# Side-chain swaps in an antibody Fv against a Nonomuraea STAS domain

A helical phenylalanine, approached by both antibody chains, marks the site studied here on a STAS domain-containing protein from Nonomuraea. All structures and binding outcomes below come from computation, with no laboratory measurement.

Target sequence: MLPFTLSCQHLPGGAVISVVGDVDATTSAHLDAYIAQLRRAPGDHLVFNLQKMPFLDSSGLNVLLNARKLAHQHGGEIHLANIQPAPARMLQITGVGQFLPLYDTLGHAITAMLAFARPRPPAAPETRGDVSV

Starting Fv: VH: DVQLQESGPSLVKPSQTLSLTCSVTGDSIADGVWSWIRKFPGNRLEYMGYVSYILGTNYNPSLKSRISITRDTSKNQYYLDLNSVTTEDTATYYCANMGRGYWGQGTLVTVSA VL: DIVLTQSPATLSVTPGNSVSLSCRASQSVTPHLHWYQQKSHESPRLLIKFVSQLQSGIPSRFSGSGSGTDFTLSINSVETEDFGMYFCQQSYEPVGTFGGGTKLEIK

Predicted starting complex, target first:
Amino acid sequence: MLPFTLSCQHLPGGAVISVVGDVDATTSAHLDAYIAQLRRAPGDHLVFNLQKMPFLDSSGLNVLLNARKLAHQHGGEIHLANIQPAPARMLQITGVGQFLPLYDTLGHAITAMLAFARPRPPAAPETRGDVSV
Amino acid sequence: DVQLQESGPSLVKPSQTLSLTCSVTGDSIADGVWSWIRKFPGNRLEYMGYVSYILGTNYNPSLKSRISITRDTSKNQYYLDLNSVTTEDTATYYCANMGRGYWGQGTLVTVSA
Amino acid sequence: DIVLTQSPATLSVTPGNSVSLSCRASQSVTPHLHWYQQKSHESPRLLIKFVSQLQSGIPSRFSGSGSGTDFTLSINSVETEDFGMYFCQQSYEPVGTFGGGTKLEIK
Repeated sequence: MLPFTLSCQHLPGGAVISVVGDVDATTSAHLDAYIAQLRRAPGDHLVFNLQKMPFLDSSGLNVLLNARKLAHQHGGEIHLANIQPAPARMLQITGVGQFLPLYDTLGHAITAMLAFARPRPPAAPETRGDVSV
Repeated sequence: DVQLQESGPSLVKPSQTLSLTCSVTGDSIADGVWSWIRKFPGNRLEYMGYVSYILGTNYNPSLKSRISITRDTSKNQYYLDLNSVTTEDTATYYCANMGRGYWGQGTLVTVSA
Repeated sequence: DIVLTQSPATLSVTPGNSVSLSCRASQSVTPHLHWYQQKSHESPRLLIKFVSQLQSGIPSRFSGSGSGTDFTLSINSVETEDFGMYFCQQSYEPVGTFGGGTKLEIK
């Protein structure tokens, strides 16, 4: 059983969030709180690295959709990378996939994030949020 | 095979309610986003709105006061009601699941006195 | 509402030549810009989602590009089966909007 673990790396204009383990009714509140804590601005772009997320249900979809809504209100976006087949099918069946951009690789998602983000002044190295749930 | 089929009147008088049914076979409407789109004379498309369990029911703001989209999962059908129609509502109406690429054939509805 | 303006309204081309179709949004929608094709007597068909992602089964002569408010659908070496209407569509809003369309016709 893989423990539910979240980590992030901040980048200009946003952050990469790595999700390990299932996102379901027992973990979705933790993901939601983690996003809220790591966000420096409501318009930040968020890239989710989903390579190690084998499961996603409707509670997890709602977390992602709420993160999208807040980002869109302030000119940001969320980006999903490395999605596994079962979560990808969930996005297809629910129709949510037409609202959440998917990328084959983390590199493609980061490139998209940097291309869409407005330039920001360079900052000194910042405290990282590496947290397991 | 998934098939969507629109049904309803082809002629509606101004000020009446236009009511259409989309019958879906080969897939359940309990999941997914089930939409209505219309094509006006002159080939302009308008996304009217959709019904969805996860995303809720959402309407084009230009139609919000007159439109209702509902569903009946036991019949595997969803519906369009458009109130207070005028001749400007004359169009071909499509039901669709755009995320899965499913479209009905479309039905022409003429609004005329 | 986000307005999508497509140009040109009509594009005449000899098969074998390449074309580009333009879609301009009234505000940024990147990457929520999609392209549909509608041939005579058919329902719309999705060609490209999220600016540049080619749908399965769509020929590789179709491609998409753009960012912010300016987007392009390109068809390399147009074939006779490609004639018809082309629409851009945005999914940035909960209920998106379509562009006015470009008619691709034989020269």

Numbering runs sequentially along each chain and follows no antibody convention. The phenylalanine is target Phe99. The heavy chain initially covers the helical stretch from target Gln92 to Phe99, while the light chain meets target Arg68, His72, Glu77, Phe116 and the region from Gln98 to Leu102. Each mutant is built on the best design so far, called the working design, and compared with it.

## Heavy-chain methionine 98 to leucine

Introduced into this binder, methionine 98 to leucine is predicted to be neutral for binding. Both side chains only graze target Gln98 from CDR-H3, so the swap probably has little to alter. Methionine stays.

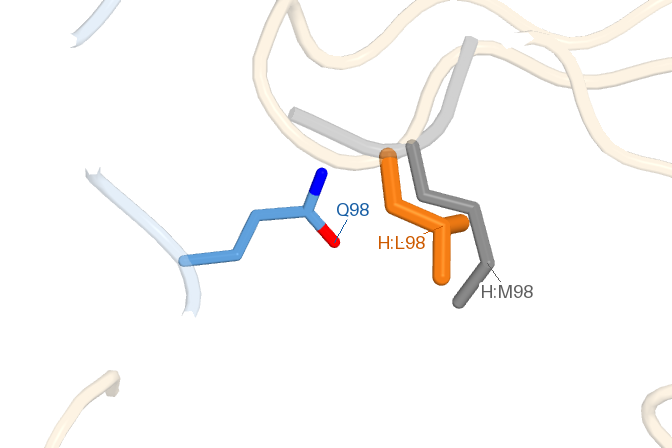
Heavy-chain methionine 98 to leucine beside target Gln98, with the old side chain gray, the new one orange and the target's residues blue. In every panel, a dashed line is a polar contact in that particular model; some don't hold up in repeat predictions, and the text doesn't count them.

## Heavy-chain isoleucine 54 to phenylalanine

Relative to the working design, the isoleucine 54 to phenylalanine mutant is predicted to bind worse. In CDR-H2, isoleucine rests against target Ser58, Thr94 and Val96. The ring gives up Thr94 and reaches target Leu61, Asn62 and Leu65, while light-chain Tyr92 loses its backbone hydrogen bond to target Arg68. The added bulk may shift how the whole Fv sits. Isoleucine is retained.

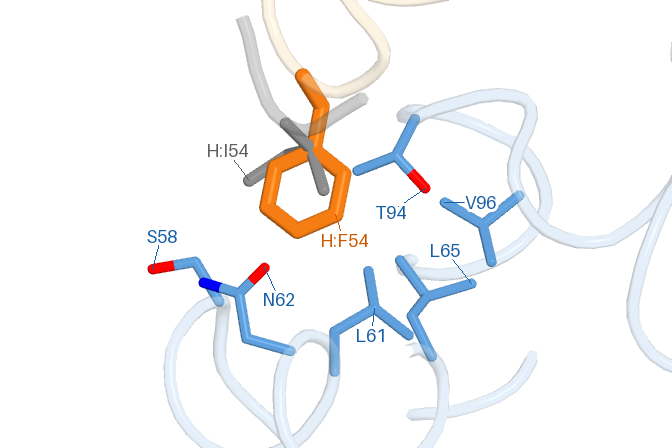
Heavy-chain isoleucine 54 to phenylalanine, with target Ser58, Leu61, Asn62, Leu65, Thr94 and Val96.

## Light-chain threonine 30 to isoleucine

The computed consequence of threonine 30 to isoleucine is preserved binding. Either residue lies against target Phe116 from CDR-L1. A more hydrophobic side chain should suit an aromatic neighbour, but this one finds no new partner, and threonine remains.

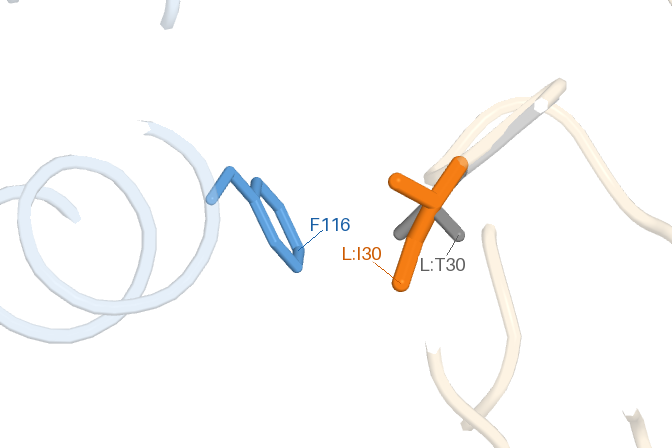
Light-chain threonine 30 to isoleucine beside target Phe116.

## Light-chain proline 94 to phenylalanine

After proline 94 to phenylalanine, the binder is expected to bind tighter. The compact CDR-L3 proline scarcely reaches target Phe99, whereas the new ring packs against it. Burying more of this hydrophobic surface plausibly outweighs the contact that heavy-chain Ile54 loses with target Ser58. This mutant becomes the working design.

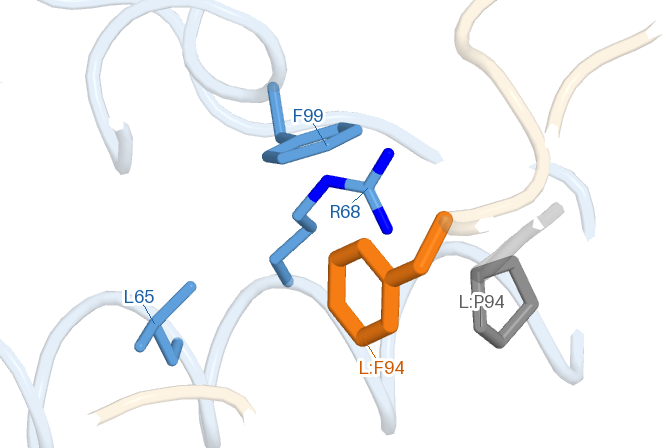
Light-chain proline 94 to phenylalanine, with target Leu65, Arg68 and Phe99.

## Heavy-chain aspartate 31 to glutamate

The aspartate 31 to glutamate mutant is modelled to associate with the target as readily as the working design. Both acids lean on target Ile93 from CDR-H1, and heavy-chain Ile54 regains target Ser58. Isoleucine's side chain offers a carboxylate no partner, which may explain why extra reach achieves nothing. Aspartate is kept.

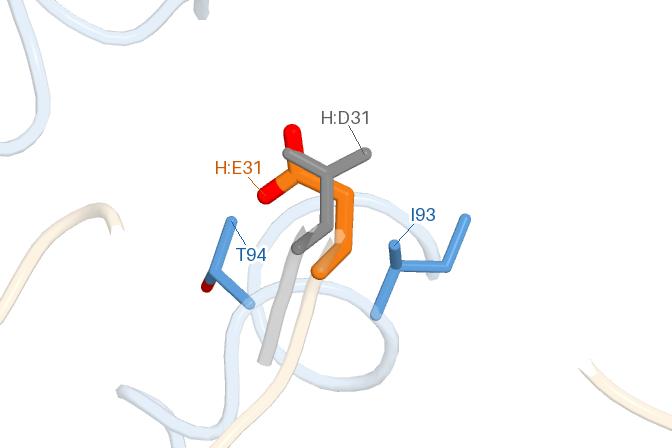
Heavy-chain aspartate 31 to glutamate, with target Ile93 and Thr94.

## Light-chain serine 91 to leucine

With serine 91 to leucine, predicted affinity is maintained. This CDR-L3 position keeps its backbone hydrogen bond to target Arg68 and its packing on target Phe99, but without the hydroxyl it loses the bond to the backbone of target Gln98. Heavy-chain Gly99 gains a backbone hydrogen bond to Gln98, and heavy-chain Arg100 both packs against target Ile93 and bonds to its backbone. These changes may cancel, and serine stays.

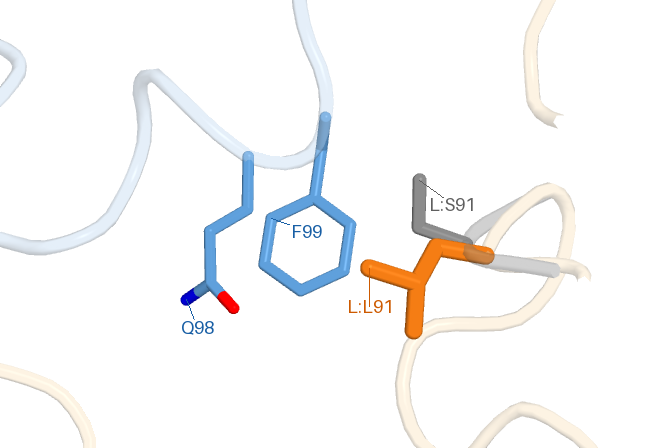
Light-chain serine 91 to leucine, with target Gln98 and Phe99.

## Light-chain phenylalanine 94 to tyrosine

In the working design, phenylalanine 94 to tyrosine is a neutral change for predicted binding. The ring still meets target Phe99, and the hydroxyl adds no hydrogen bond to the target. Heavy-chain Arg100 comes close to the like charge of target Arg89, at no evident net cost. Phenylalanine is retained.

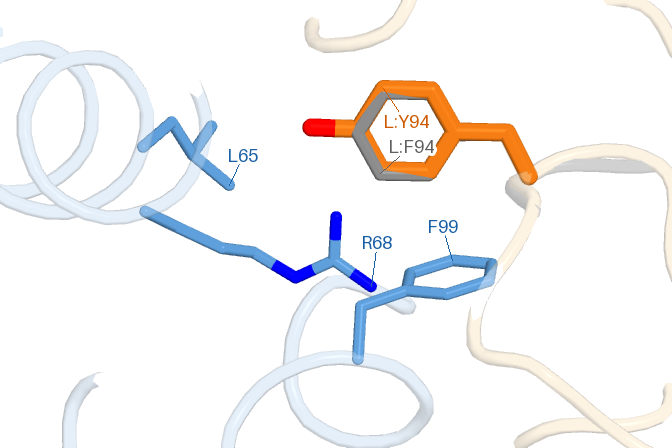
Light-chain phenylalanine 94 to tyrosine, with target Leu65, Arg68 and Phe99.

## Light-chain proline 31 to isoleucine

Compared with the working design, the proline 31 to isoleucine mutant probably binds the same, according to the prediction. The CDR-L1 proline touches target Glu77, Pro101 and Phe116. Isoleucine keeps the two hydrophobic partners and leaves Glu77, which now hydrogen-bonds to light-chain Thr30. The exchange appears even, so the swap is not carried forward.

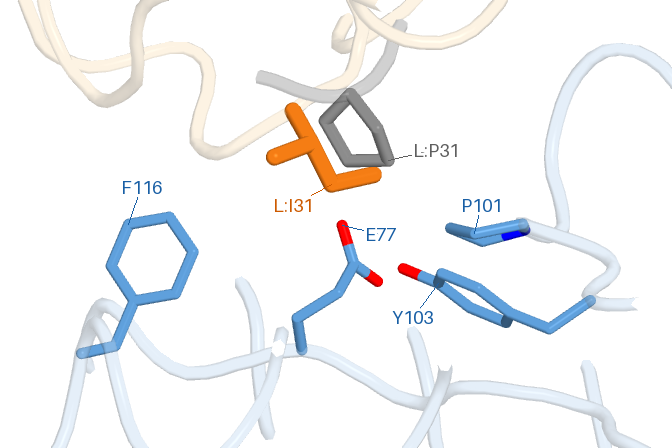
Light-chain proline 31 to isoleucine, with target Glu77, Pro101, Tyr103 and Phe116.

## Heavy-chain glycine 99 to phenylalanine

The modelled consequence of glycine 99 to phenylalanine is weakened binding. Glycine in CDR-H3 only brushes target Gln98, while the ring presses against target Gln92, Gly95, Gly97 and Gln98. Glutamines and glycines offer mostly polar groups and backbone, so the ring may crowd this surface without finding a hydrophobic pocket. Glycine remains.

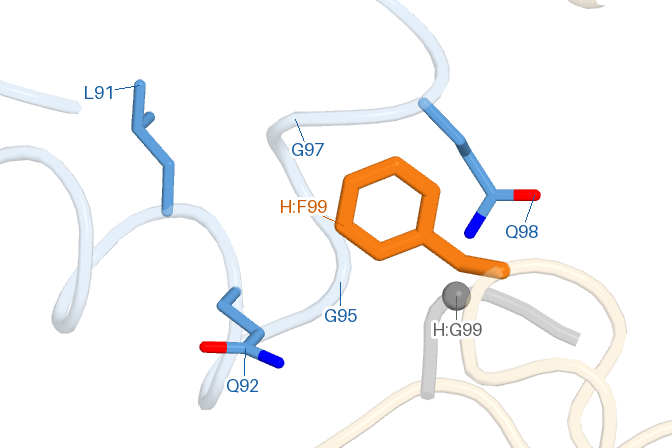
Heavy-chain glycine 99 to phenylalanine, with target Leu91, Gln92, Gly95, Gly97 and Gln98.

## Light-chain proline 31 to valine

After proline 31 to valine, the binder is predicted to hold the target more tightly. Like isoleucine, valine keeps target Pro101 and Phe116 and leaves target Glu77 to hydrogen-bond with light-chain Thr30. Here Thr30 also packs against Glu77, and light-chain Phe94 gains contact with target Arg68.

The hydrogen bond alone is unlikely to explain the gain, since the isoleucine mutant has it too. Valine, one carbon smaller, may let the light chain settle more snugly. This mutant becomes the working design.

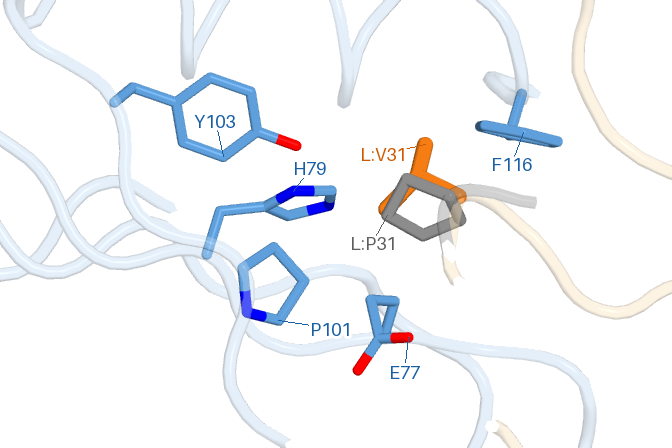
Light-chain proline 31 to valine, with target Glu77, His79, Pro101, Tyr103 and Phe116.

## Heavy-chain aspartate 31 to serine

The aspartate 31 to serine mutant is expected to associate as readily as the working design. The shorter side chain all but loses contact with target Ile93. Together with the glutamate result, this suggests that neither length nor charge matters much here. Aspartate stays.

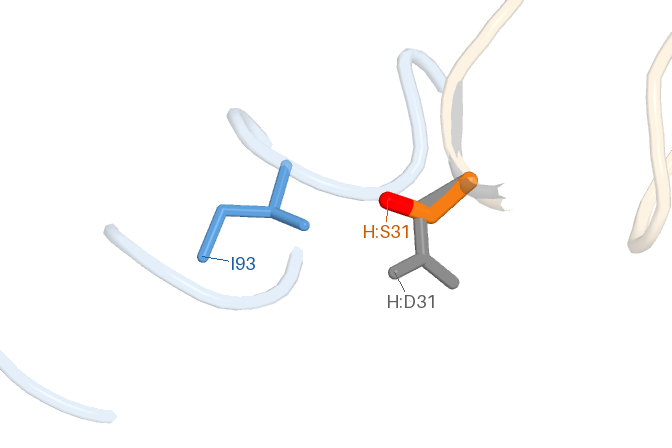
Heavy-chain aspartate 31 to serine beside target Ile93.

## Light-chain phenylalanine 94 to methionine

With phenylalanine 94 to methionine, computed affinity holds steady. Phenylalanine by now touches target Leu65, Arg68 and Phe99. Methionine keeps only Phe99, while light-chain Tyr92 gains a backbone hydrogen bond to target His72. Reaching Phe99, which phenylalanine, tyrosine and methionine all do, thus seems more important than aromaticity. Phenylalanine is kept.

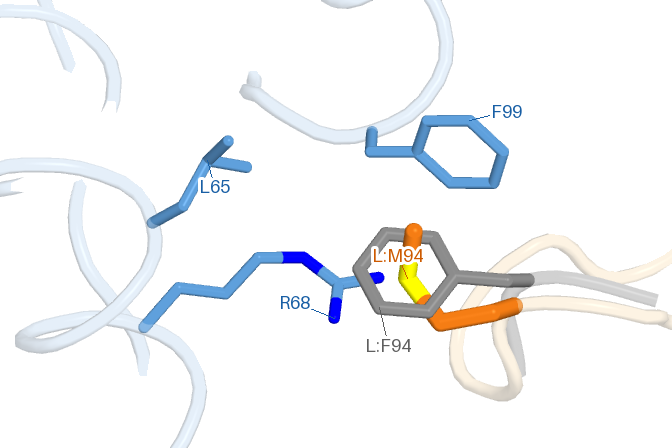
Light-chain phenylalanine 94 to methionine, with target Leu65, Arg68 and Phe99.

## Heavy-chain leucine 55 to isoleucine

Introduced into CDR-H2, leucine 55 to isoleucine is predicted to leave binding unchanged. Leucine lies against target Leu65, Val96 and Phe99, while its differently branched isomer meets only Phe99. The backbone hydrogen bond from light-chain Tyr92 to target His72 appears again and may offset the lost packing. Leucine remains.

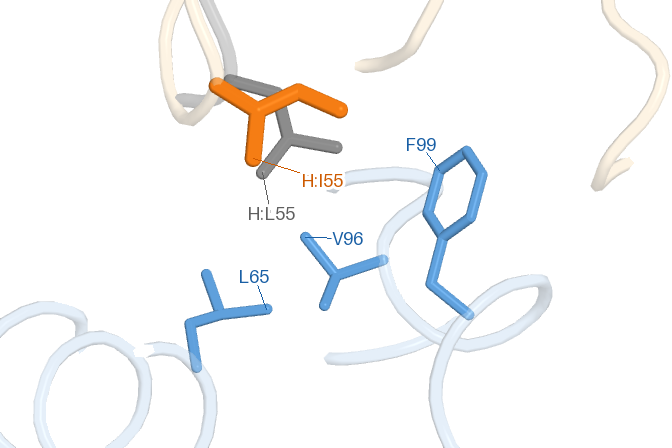
Heavy-chain leucine 55 to isoleucine, with target Leu65, Val96 and Phe99.

## Heavy-chain arginine 100 to proline

Relative to the working design, the arginine 100 to proline mutant is modelled to bind about equally well. Arginine rests on target Gln92 from CDR-H3, whereas proline makes no lasting contact with the target. Heavy-chain Ile54 picks up target Val96. The arginine probably contributes little, but the swap brings no gain and is not adopted.

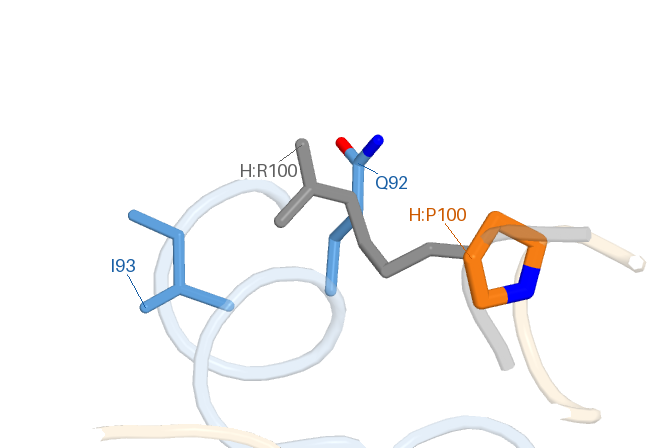
Heavy-chain arginine 100 to proline, with target Gln92 and Ile93.

## The resulting design

The best design carries two light-chain swaps, proline 94 to phenylalanine and proline 31 to valine. It is predicted to bind far better than the starting Fv, and its interface is modelled with confidence.

Final Fv: VH: DVQLQESGPSLVKPSQTLSLTCSVTGDSIADGVWSWIRKFPGNRLEYMGYVSYILGTNYNPSLKSRISITRDTSKNQYYLDLNSVTTEDTATYYCANMGRGYWGQGTLVTVSA VL: DIVLTQSPATLSVTPGNSVSLSCRASQSVTVHLHWYQQKSHESPRLLIKFVSQLQSGIPSRFSGSGSGTDFTLSINSVETEDFGMYFCQQSYEFVGTFGGGTKLEIK

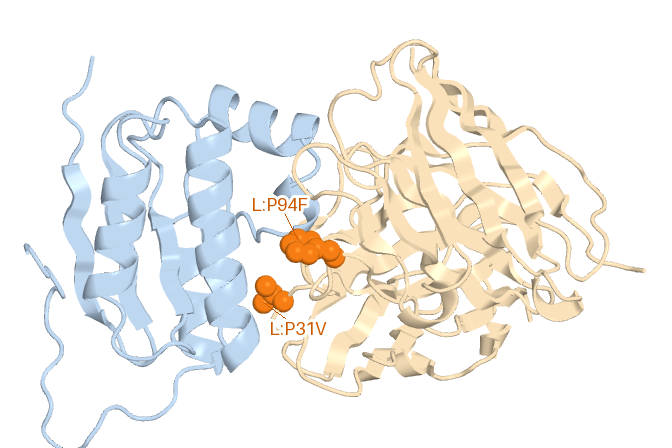
The whole final complex, with the target pale blue, the binder pale orange and the side chains that differ from the start as orange spheres.

## What the target asks of a binder

The predictions favor hydrophobic cover around target Phe99. Light-chain position 94 does best with a side chain large enough to reach it, such as phenylalanine, tyrosine or methionine, and heavy-chain position 55 accepts leucine or isoleucine. Against target Pro101 and Phe116, they favor a small branched residue at light-chain position 31, with valine ahead of proline and isoleucine. Beside it, light-chain Thr30 and His32 supply hydrogen bonds to target Glu77.

Other contacts persist from start to finish, although their importance is untested. Light-chain Phe50 covers target Gln98, Leu100 and Pro101, light-chain Gln53 bonds to the backbone of target Leu102, and light-chain Tyr92 engages target Arg68 and His72. Heavy-chain Gly32 and Val33 meet target Ile93 and Gly95, respectively.

Heavy-chain positions 31, 98 and 100 and light-chain positions 30 and 91 tolerate the swaps tried without predicted benefit. The thing to avoid is phenylalanine, and perhaps similar bulk, at heavy-chain positions 54 and 99. The predictions favor isoleucine and glycine there, even though the ring touches more of the target.